Student: The target is the molybdopterin synthase sulfur carrier subunit from a Planctomycetaceae bacterium.

Target sequence: MTVTSTPQISVSVRLFAAARERAGAEVVTVQVPVNSRIADLRIVIGETVPSLKPLAAHLLFAIGTEYATDDAPLPASGEVVAFPPVSGG

Starting nanobody, numbered sequentially: QVQLVESGGGLVQAGGSLRLACIASGRTSSTFITAWFRQAPGKEREFVAAIRLSGGRTYYGESVKGRFTISRDNAKNTVYLQMNRLKPEDTAVYFCAARTELYIPPFVREGYDFWGQGTQVTVSS

Predicted starting complex, target first:
């Protein structure tokens, strides 16, 4: 077994509502391992943007205009939308 | 408040085109985004396209991207949906909707406060 660095991809996360407010930005860019899922992105967002950590567990994600579950693979485009639930934040 | 009236629906053969119009009246200066949603029988209302009335940024549902074009004429308080290369799967009632801000994503139907009555689009095979 050889130790190699795990390849990373950049993901641009467009933020809405309380997520945008807490991050202080409309878009944040995070690095995740290749072959990551939305579940992995959720974790990395909280690690990369500490102000989002309390919210990260509740974020909804979309690829384009389609909601994505935690099991969904990250899009080849590297672009994702994130926001808290509309009725509860 | 804002009233929205859709027009331009009808029957068209697959591969054809239609142009929908959404005409707004009332307190239209408070409107920030206008969108089209559609609802096929037995299905939930689905996001089609949206446009910011200032700056003109557009958003498209994946199933219509590349085939539909949303545009605006602010002087006429009208938003258009040009629908090209229509498929039977595009058959639905098309609703115009409007909202005063972009706090939640434009594809989330719960963000829209004003809705039209809808116009039927039927695409025959």
């Amino acid at each position: 077994m050889t130790v190699t660095s795990t390849p990373q991809i950049s993901v641009s996360v467009r933020l809405f509502a309380a997520a945008r407010e807490r991050a202080g930005a409309e878009v944040v860019t995070v690095q995740v391992p290749v072959n990551s899922r939305i579940a992995d992105l959720r974790i990395v967002i909280g690690e990369t943007v500490p102000s989002l950590k309390p919210l990260a567990a509740h974020l909804l994600f979309a690829i384009g205009t389609e909601y994505a579950t935690d099991d969904a693979p990250l899009p080849a485009s590297g672009e994702v939308v994130a926001f808290p639930p509309v009725s509860g934040g | 408040q804002v009233q929205l009236v859709e027009s331009g629906g009808g029957l068209v053969q697959a591969g054809g085109s239609l142009r929908l119009a959404c005409i707004a009246s009332g307190r239209t200066s408070s409107t920030f985004i206008t969108a089209w949603f559609r609802q096929a029988p037995g299905k939930e209302r689905e996001f089609v396209a949206a446009i910011r009335l200032s700056g003109g940024r557009t958003y498209y549902g994946e199933s219509v991207k590349g085939r539909f074009t949303i545009s605006r004429d602010n002087a006429k308080n009208t938003v258009y949906l040009q629908m090209n290369r229509l498929k039977p799967e595009d058959t639905a009632v098309y609703f115009c909707a409007a909202r005063t801000e972009l706090y939640i994503p434009p594809f989330v139907r719960e963000g829209y406060d004003f809705w039209g009555q809808g116009t039927q689009v039927t695409v025959s095979s």

Tutor: Every structure and effect on binding here is a computational prediction, not a measurement.

Student: The first trial is R57K+F107H. The binder's R57, in CDR2, sits near the target's like-charged R14, while F107, in CDR3, packs against target A62, T65 and F83. What happens?

Tutor: Computed binding goes down sharply, and no reliable pose emerges. Lysine keeps the positive charge, so the likelier problem is a polar histidine on a largely nonpolar patch, though the two mutations aren't separated.

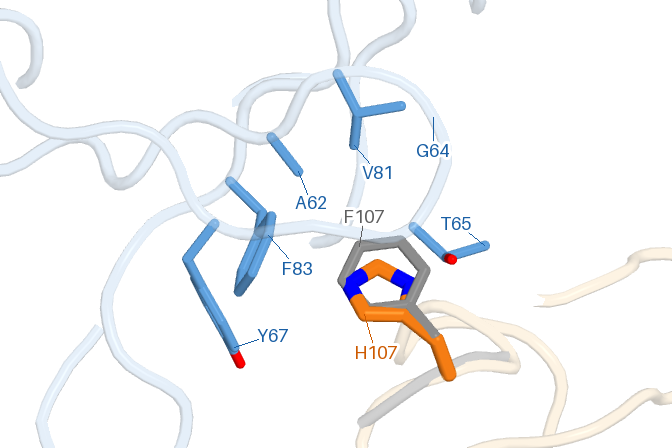
F107H overlaid on the earlier pose near target A62, T65 and F83, with the old side chain gray, the new one orange and target residues blue. Throughout, dashed lines are the polar contacts of just the one model drawn; a bond that most other predictions lack is treated as absent in the text.

Student: What about P105F+F107Q? The binder's P105, also in CDR3, rests on target F16 and F83.

Tutor: This ranks far lower than the start, again without a dependable pose. Phenylalanine may be too bulky for proline's place, and glutamine too polar for position 107.

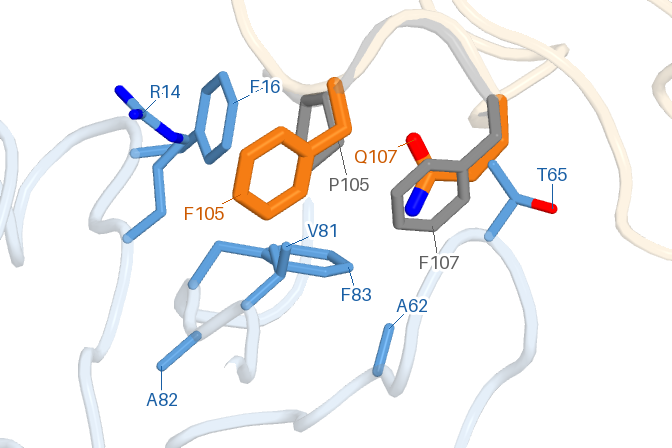
P105F+F107Q overlaid on the earlier pose, beside target F16, T65 and F83.

Student: And F32Y+P106V+F107M? F32, in CDR1, has no steady contact, P106 lies against target F16, and F107 covers the A62, T65 and F83 patch.

Tutor: The combination is predicted to be beneficial and becomes the best design so far. Y32 stays off the target, V106 grazes target T65, and M107 packs on T65 and F83. Elsewhere, binder Y103 gains a hydrogen bond to the backbone of target A18, P105 reaches target V81, and E110 meets target V86. Binder R57 no longer sits near target R14, and L102 loses target F16. A flexible, nonpolar methionine may let the loop settle differently, but no single mutation can take the credit.

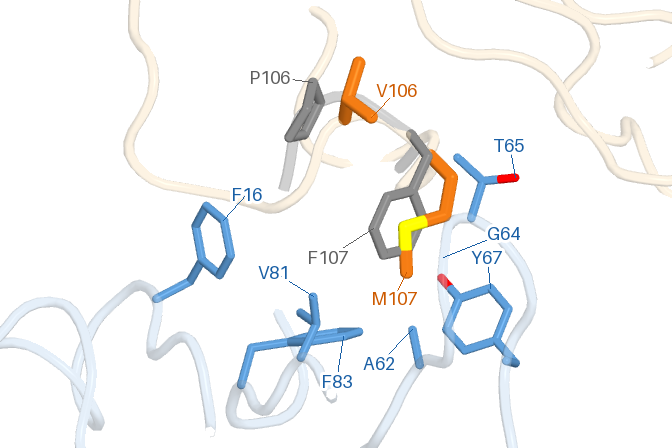
P106V+F107M, with target F16, T65 and F83.

Student: From that design, what does T100A+D113A do? Neither CDR3 residue touches the target steadily.

Tutor: It ranks lower. The alanines make no steady contact either, yet binder Y103 loses its hydrogen bond to target A18 and its packing on E21. Perhaps the pair alters how the loop is supported.

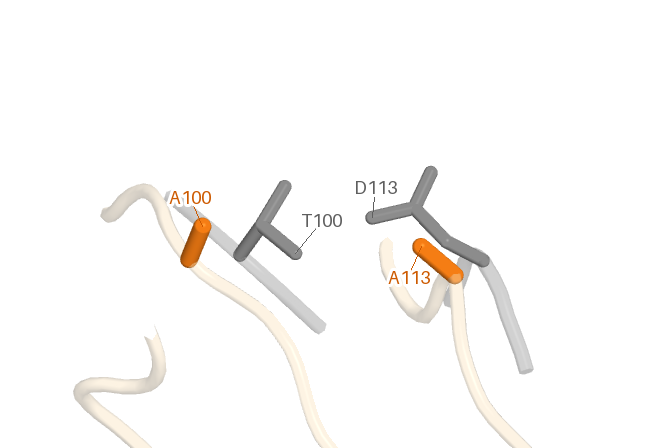
T100A+D113A, with no target residue close enough to draw.

Student: How about T100A+I104Y? The binder's I104, in CDR3, packs on target V86.

Tutor: Computed binding goes up substantially, making this the best design so far. Y104 spans target A17 and V86, binder L102 regains target F16, and A100 stays out of contact. The larger ring plausibly bridges two target loops, although T100A may contribute too.

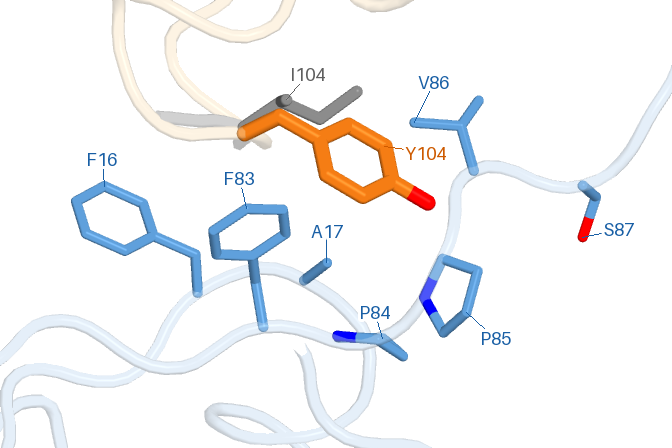
I104Y, with target A17, P84, P85 and V86.

Student: With both carried forward, the next trial is L102G+Y104N+M107L. In this design L102 touches target F16, Y104 touches A17 and V86, and M107 touches A62, T65, Y67 and F83.

Tutor: That is predicted to be severely damaging, and the binder cannot be placed with confidence. Glycine and asparagine remove much nonpolar surface, and branched leucine may fit less well than methionine.

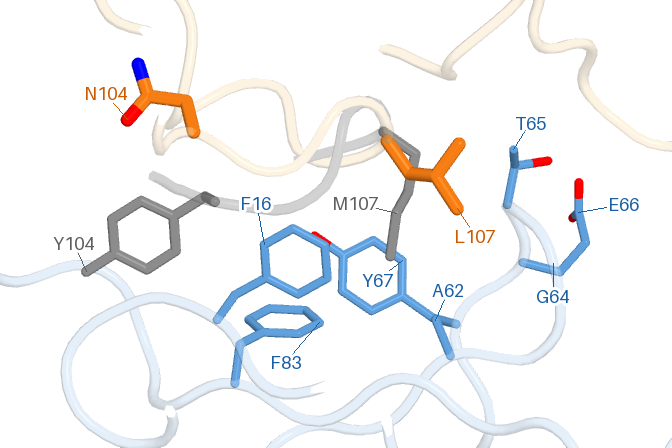
Y104N+M107L overlaid on the earlier pose, near target F16, T65, Y67 and F83.

Student: What of L102I+Y103A+P105I? Besides L102 on target F16, P105 sits on F16, V81 and F83. The binder's Y103 packs on target A17 and E21, hydrogen-bonds to E21, and pairs backbone to backbone with A17.

Tutor: The variant ranks far lower, with an uncertain pose. Alanine lacks tyrosine's ring and hydroxyl, and replacing proline may loosen a bend that positions its neighbors.

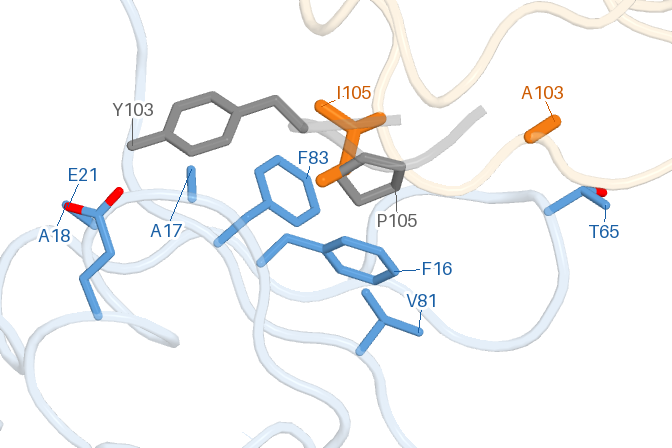
Y103A+P105I, with target F16, A17, E21 and F83.

Student: And Y103K+Y104F+P105I, at the three residues that together surround target F16 and A17?

Tutor: Computed binding falls steeply, and there is no trustworthy pose. Lysine could in principle pair with target E21, but nothing suggests that it makes up for the lost ring, two hydroxyls and proline.

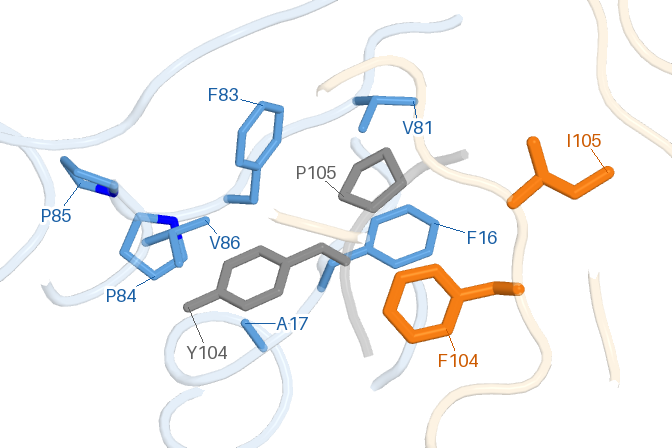
Y104F+P105I overlaid on the earlier pose, near target F16, A17, F83 and V86.

Student: Then L102F+V108I? L102 leans on target F16, and V108, also in CDR3, on target F83.

Tutor: These are predicted to be strongly deleterious. Both new residues keep those partners, and the only contact lost is binder M107 on target Y67. Extra bulk may shift the loop, but the contacts don't explain so large a drop.

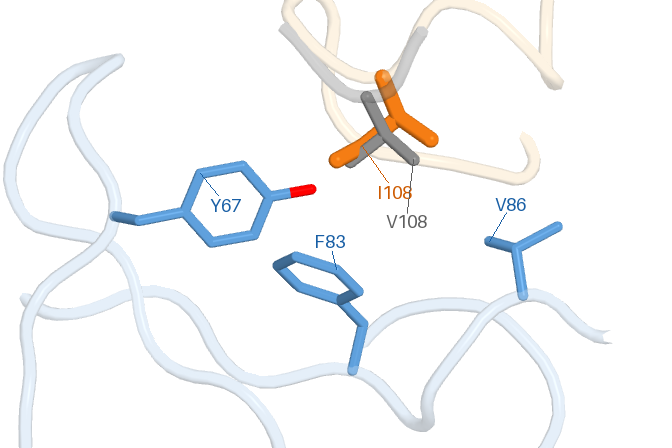
V108I, with target Y67, F83 and V86.

Student: What happens with Y103E+V108A, replacing the tyrosine at target A17 and E21 and the valine at target F83?

Tutor: It ranks much lower. E103 keeps the backbone bond to target A17 and forms a salt bridge with R20, but puts a negative charge near E21. A108 still touches target F83, while binder L102 loses F16. The salt bridge apparently cannot offset the repulsion and reduced packing.

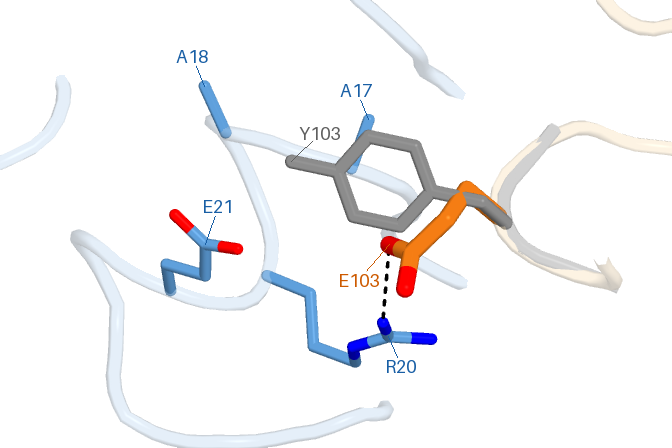
Y103E, with target A17, A18, R20 and E21.

Student: And R57T+D113A? Neither binder residue has a steady contact in the best design so far.

Tutor: The pair is predicted to be neutral and isn't carried forward. Neither replacement engages the target, and binder L102 slips off target F16, so that contact alone seems not to be decisive. D113A is tolerated here, which suggests its effect depends on the accompanying mutations.

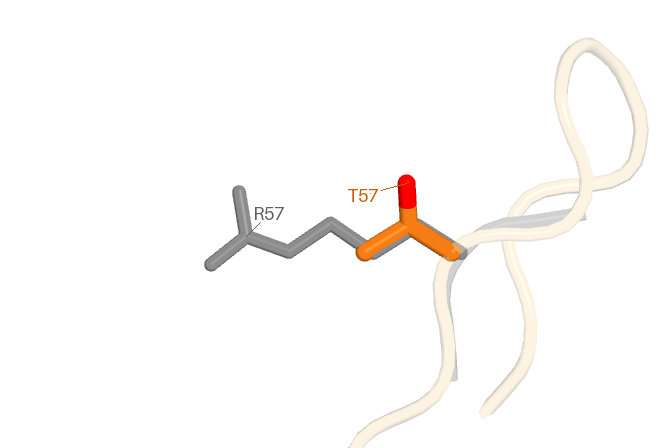
R57T, with no target residue near enough to show.

Student: How does L102T+Y103L+Y104F fare? These binder residues cover target F16, A17, E21 and V86.

Tutor: Computed binding goes down a long way. T102 only brushes target F16, while F104 still packs on A17 and V86. L103 keeps the backbone bond to A17 but loses the packing and the hydrogen bond to E21. As with glutamate, the backbone bond survives, which suggests tyrosine's side chain matters in its own right.

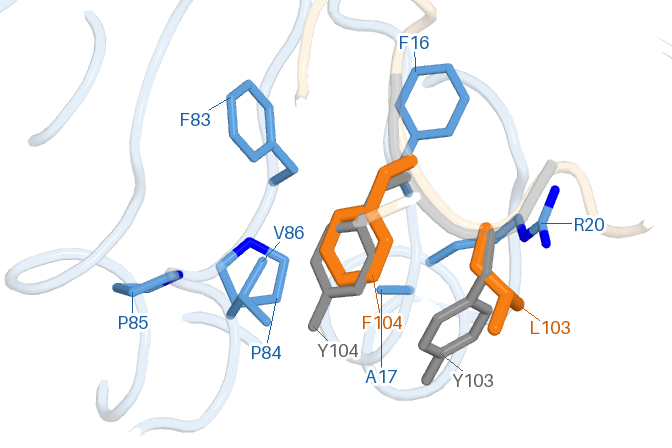
Y103L+Y104F, with target F16, A17, R20 and V86.

Student: What about Y59T+Y103W+P105L? The binder's Y59, in CDR2, just skims target T65, Y103 holds A17 and E21, and P105 sits on F16, V81 and F83.

Tutor: The prediction is heavily damaging, with no credible pose. Tryptophan is aromatic but may not reproduce tyrosine's bond to target E21, and leucine lacks proline's rigidity. Y59T could also play a part.

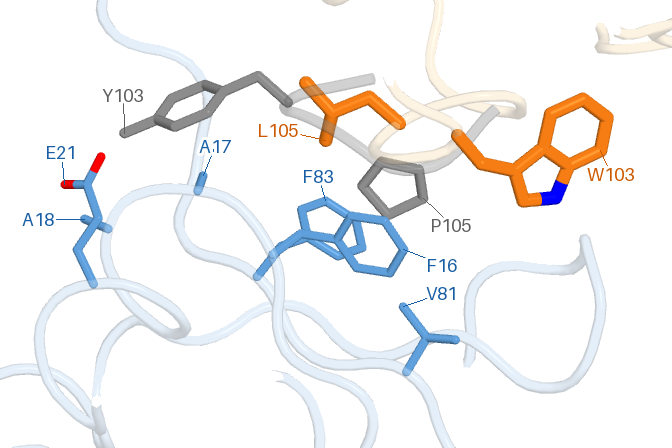
Y103W+P105L overlaid on the earlier pose, near target F16, A17, E21 and F83.

Student: And Y103V+Y104R, replacing both tyrosines that meet target A17?

Tutor: This ranks far lower, and its placement is unresolved. Valine is probably too short to reach target E21, and arginine brings charge to the nonpolar A17 and V86.

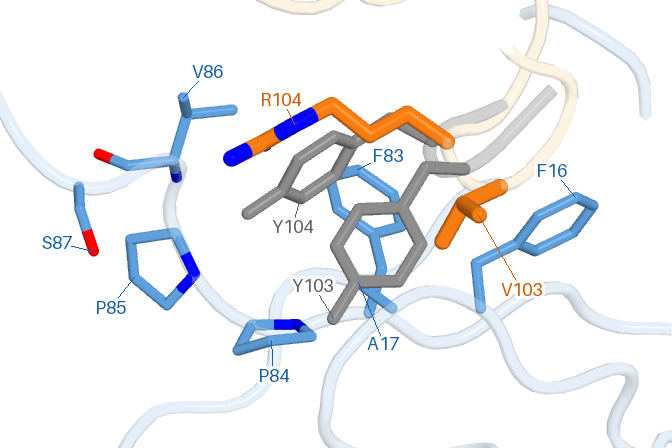
Y103V+Y104R overlaid on the earlier pose, near target F16, A17 and V86.

Student: What does Y59W+R99S do? Y59 makes that light contact with target T65, and R99, in CDR3, makes no steady one.

Tutor: It is predicted to be advantageous and becomes the best design so far. W59 packs properly against target T65, while S99 stays off the target. The broader ring probably fills out the edge of the interface, though an indirect effect of R99S remains possible.

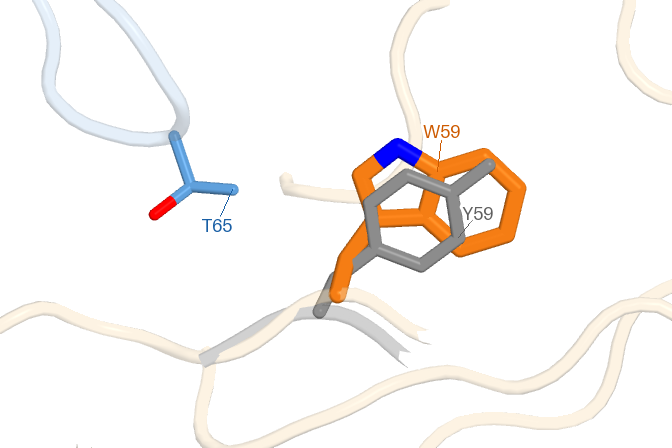
Y59W, with target T65.

Student: On top of that, Y104W+E110V? Y104 lies on target A17 and V86, and E110, in CDR3, also packs on V86.

Tutor: Computed binding drops greatly, leaving no convincing pose. Tryptophan may be too large for this spot, or valine too short to stand in for glutamate.

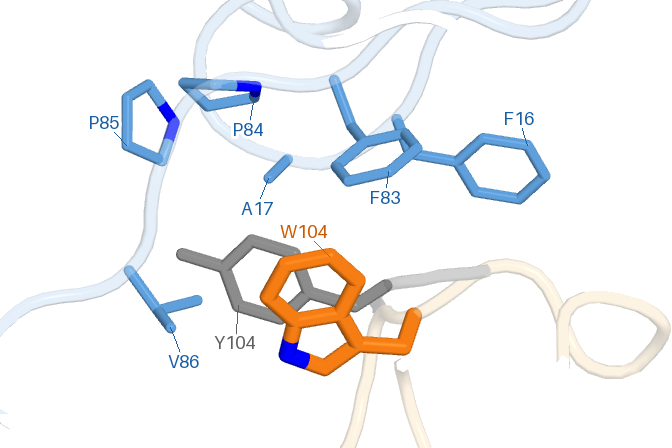
Y104W, with target A17, P84, P85 and V86.

Student: Which design is best overall?

Tutor: The one carrying F32Y+Y59W+R99S+T100A+I104Y+P106V+F107M. It ranks far higher than the start, and its predicted interface is confident.

Final sequence: QVQLVESGGGLVQAGGSLRLACIASGRTSSTYITAWFRQAPGKEREFVAAIRLSGGRTWYGESVKGRFTISRDNAKNTVYLQMNRLKPEDTAVYFCAASAELYYPVMVREGYDFWGQGTQVTVSS

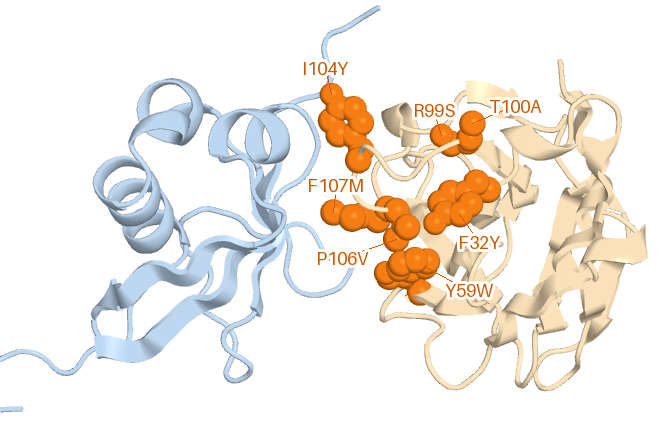
The final complex, with the target pale blue, the binder pale orange and side chains that differ from the start as orange spheres.

Student: So what does this target want from a binder?

Tutor: The predictions favor a CDR3 that fits closely over the nonpolar surface around target F16, V81, F83 and V86. Tyrosine at binder 103 supplies packing and hydrogen bonds at target A17 and E21, and tyrosine at 104 bridges A17 and V86. Proline at 105 sits on target F16, V81 and F83, and methionine at 107 reaches A62, T65, Y67 and F83. Binder L102, V108 and E110 add packing on target F16, F83 and V86, respectively.

At the edge, binder F47 and a broad ring at 59 pack on target T65. The binder's framework residues Y60 and E62 add backbone hydrogen bonds with target T65 and E66.

The predictions disfavor replacing binder Y103 or P105, polar residues at 107, small polar or charged residues at 104, and negative charge beside target E21. More bulk is no general remedy, since the variants enlarging 102 and 108, or putting tryptophan at 103 or 104, rank far lower. Every trial combines mutations, so these preferences for individual positions remain inferences.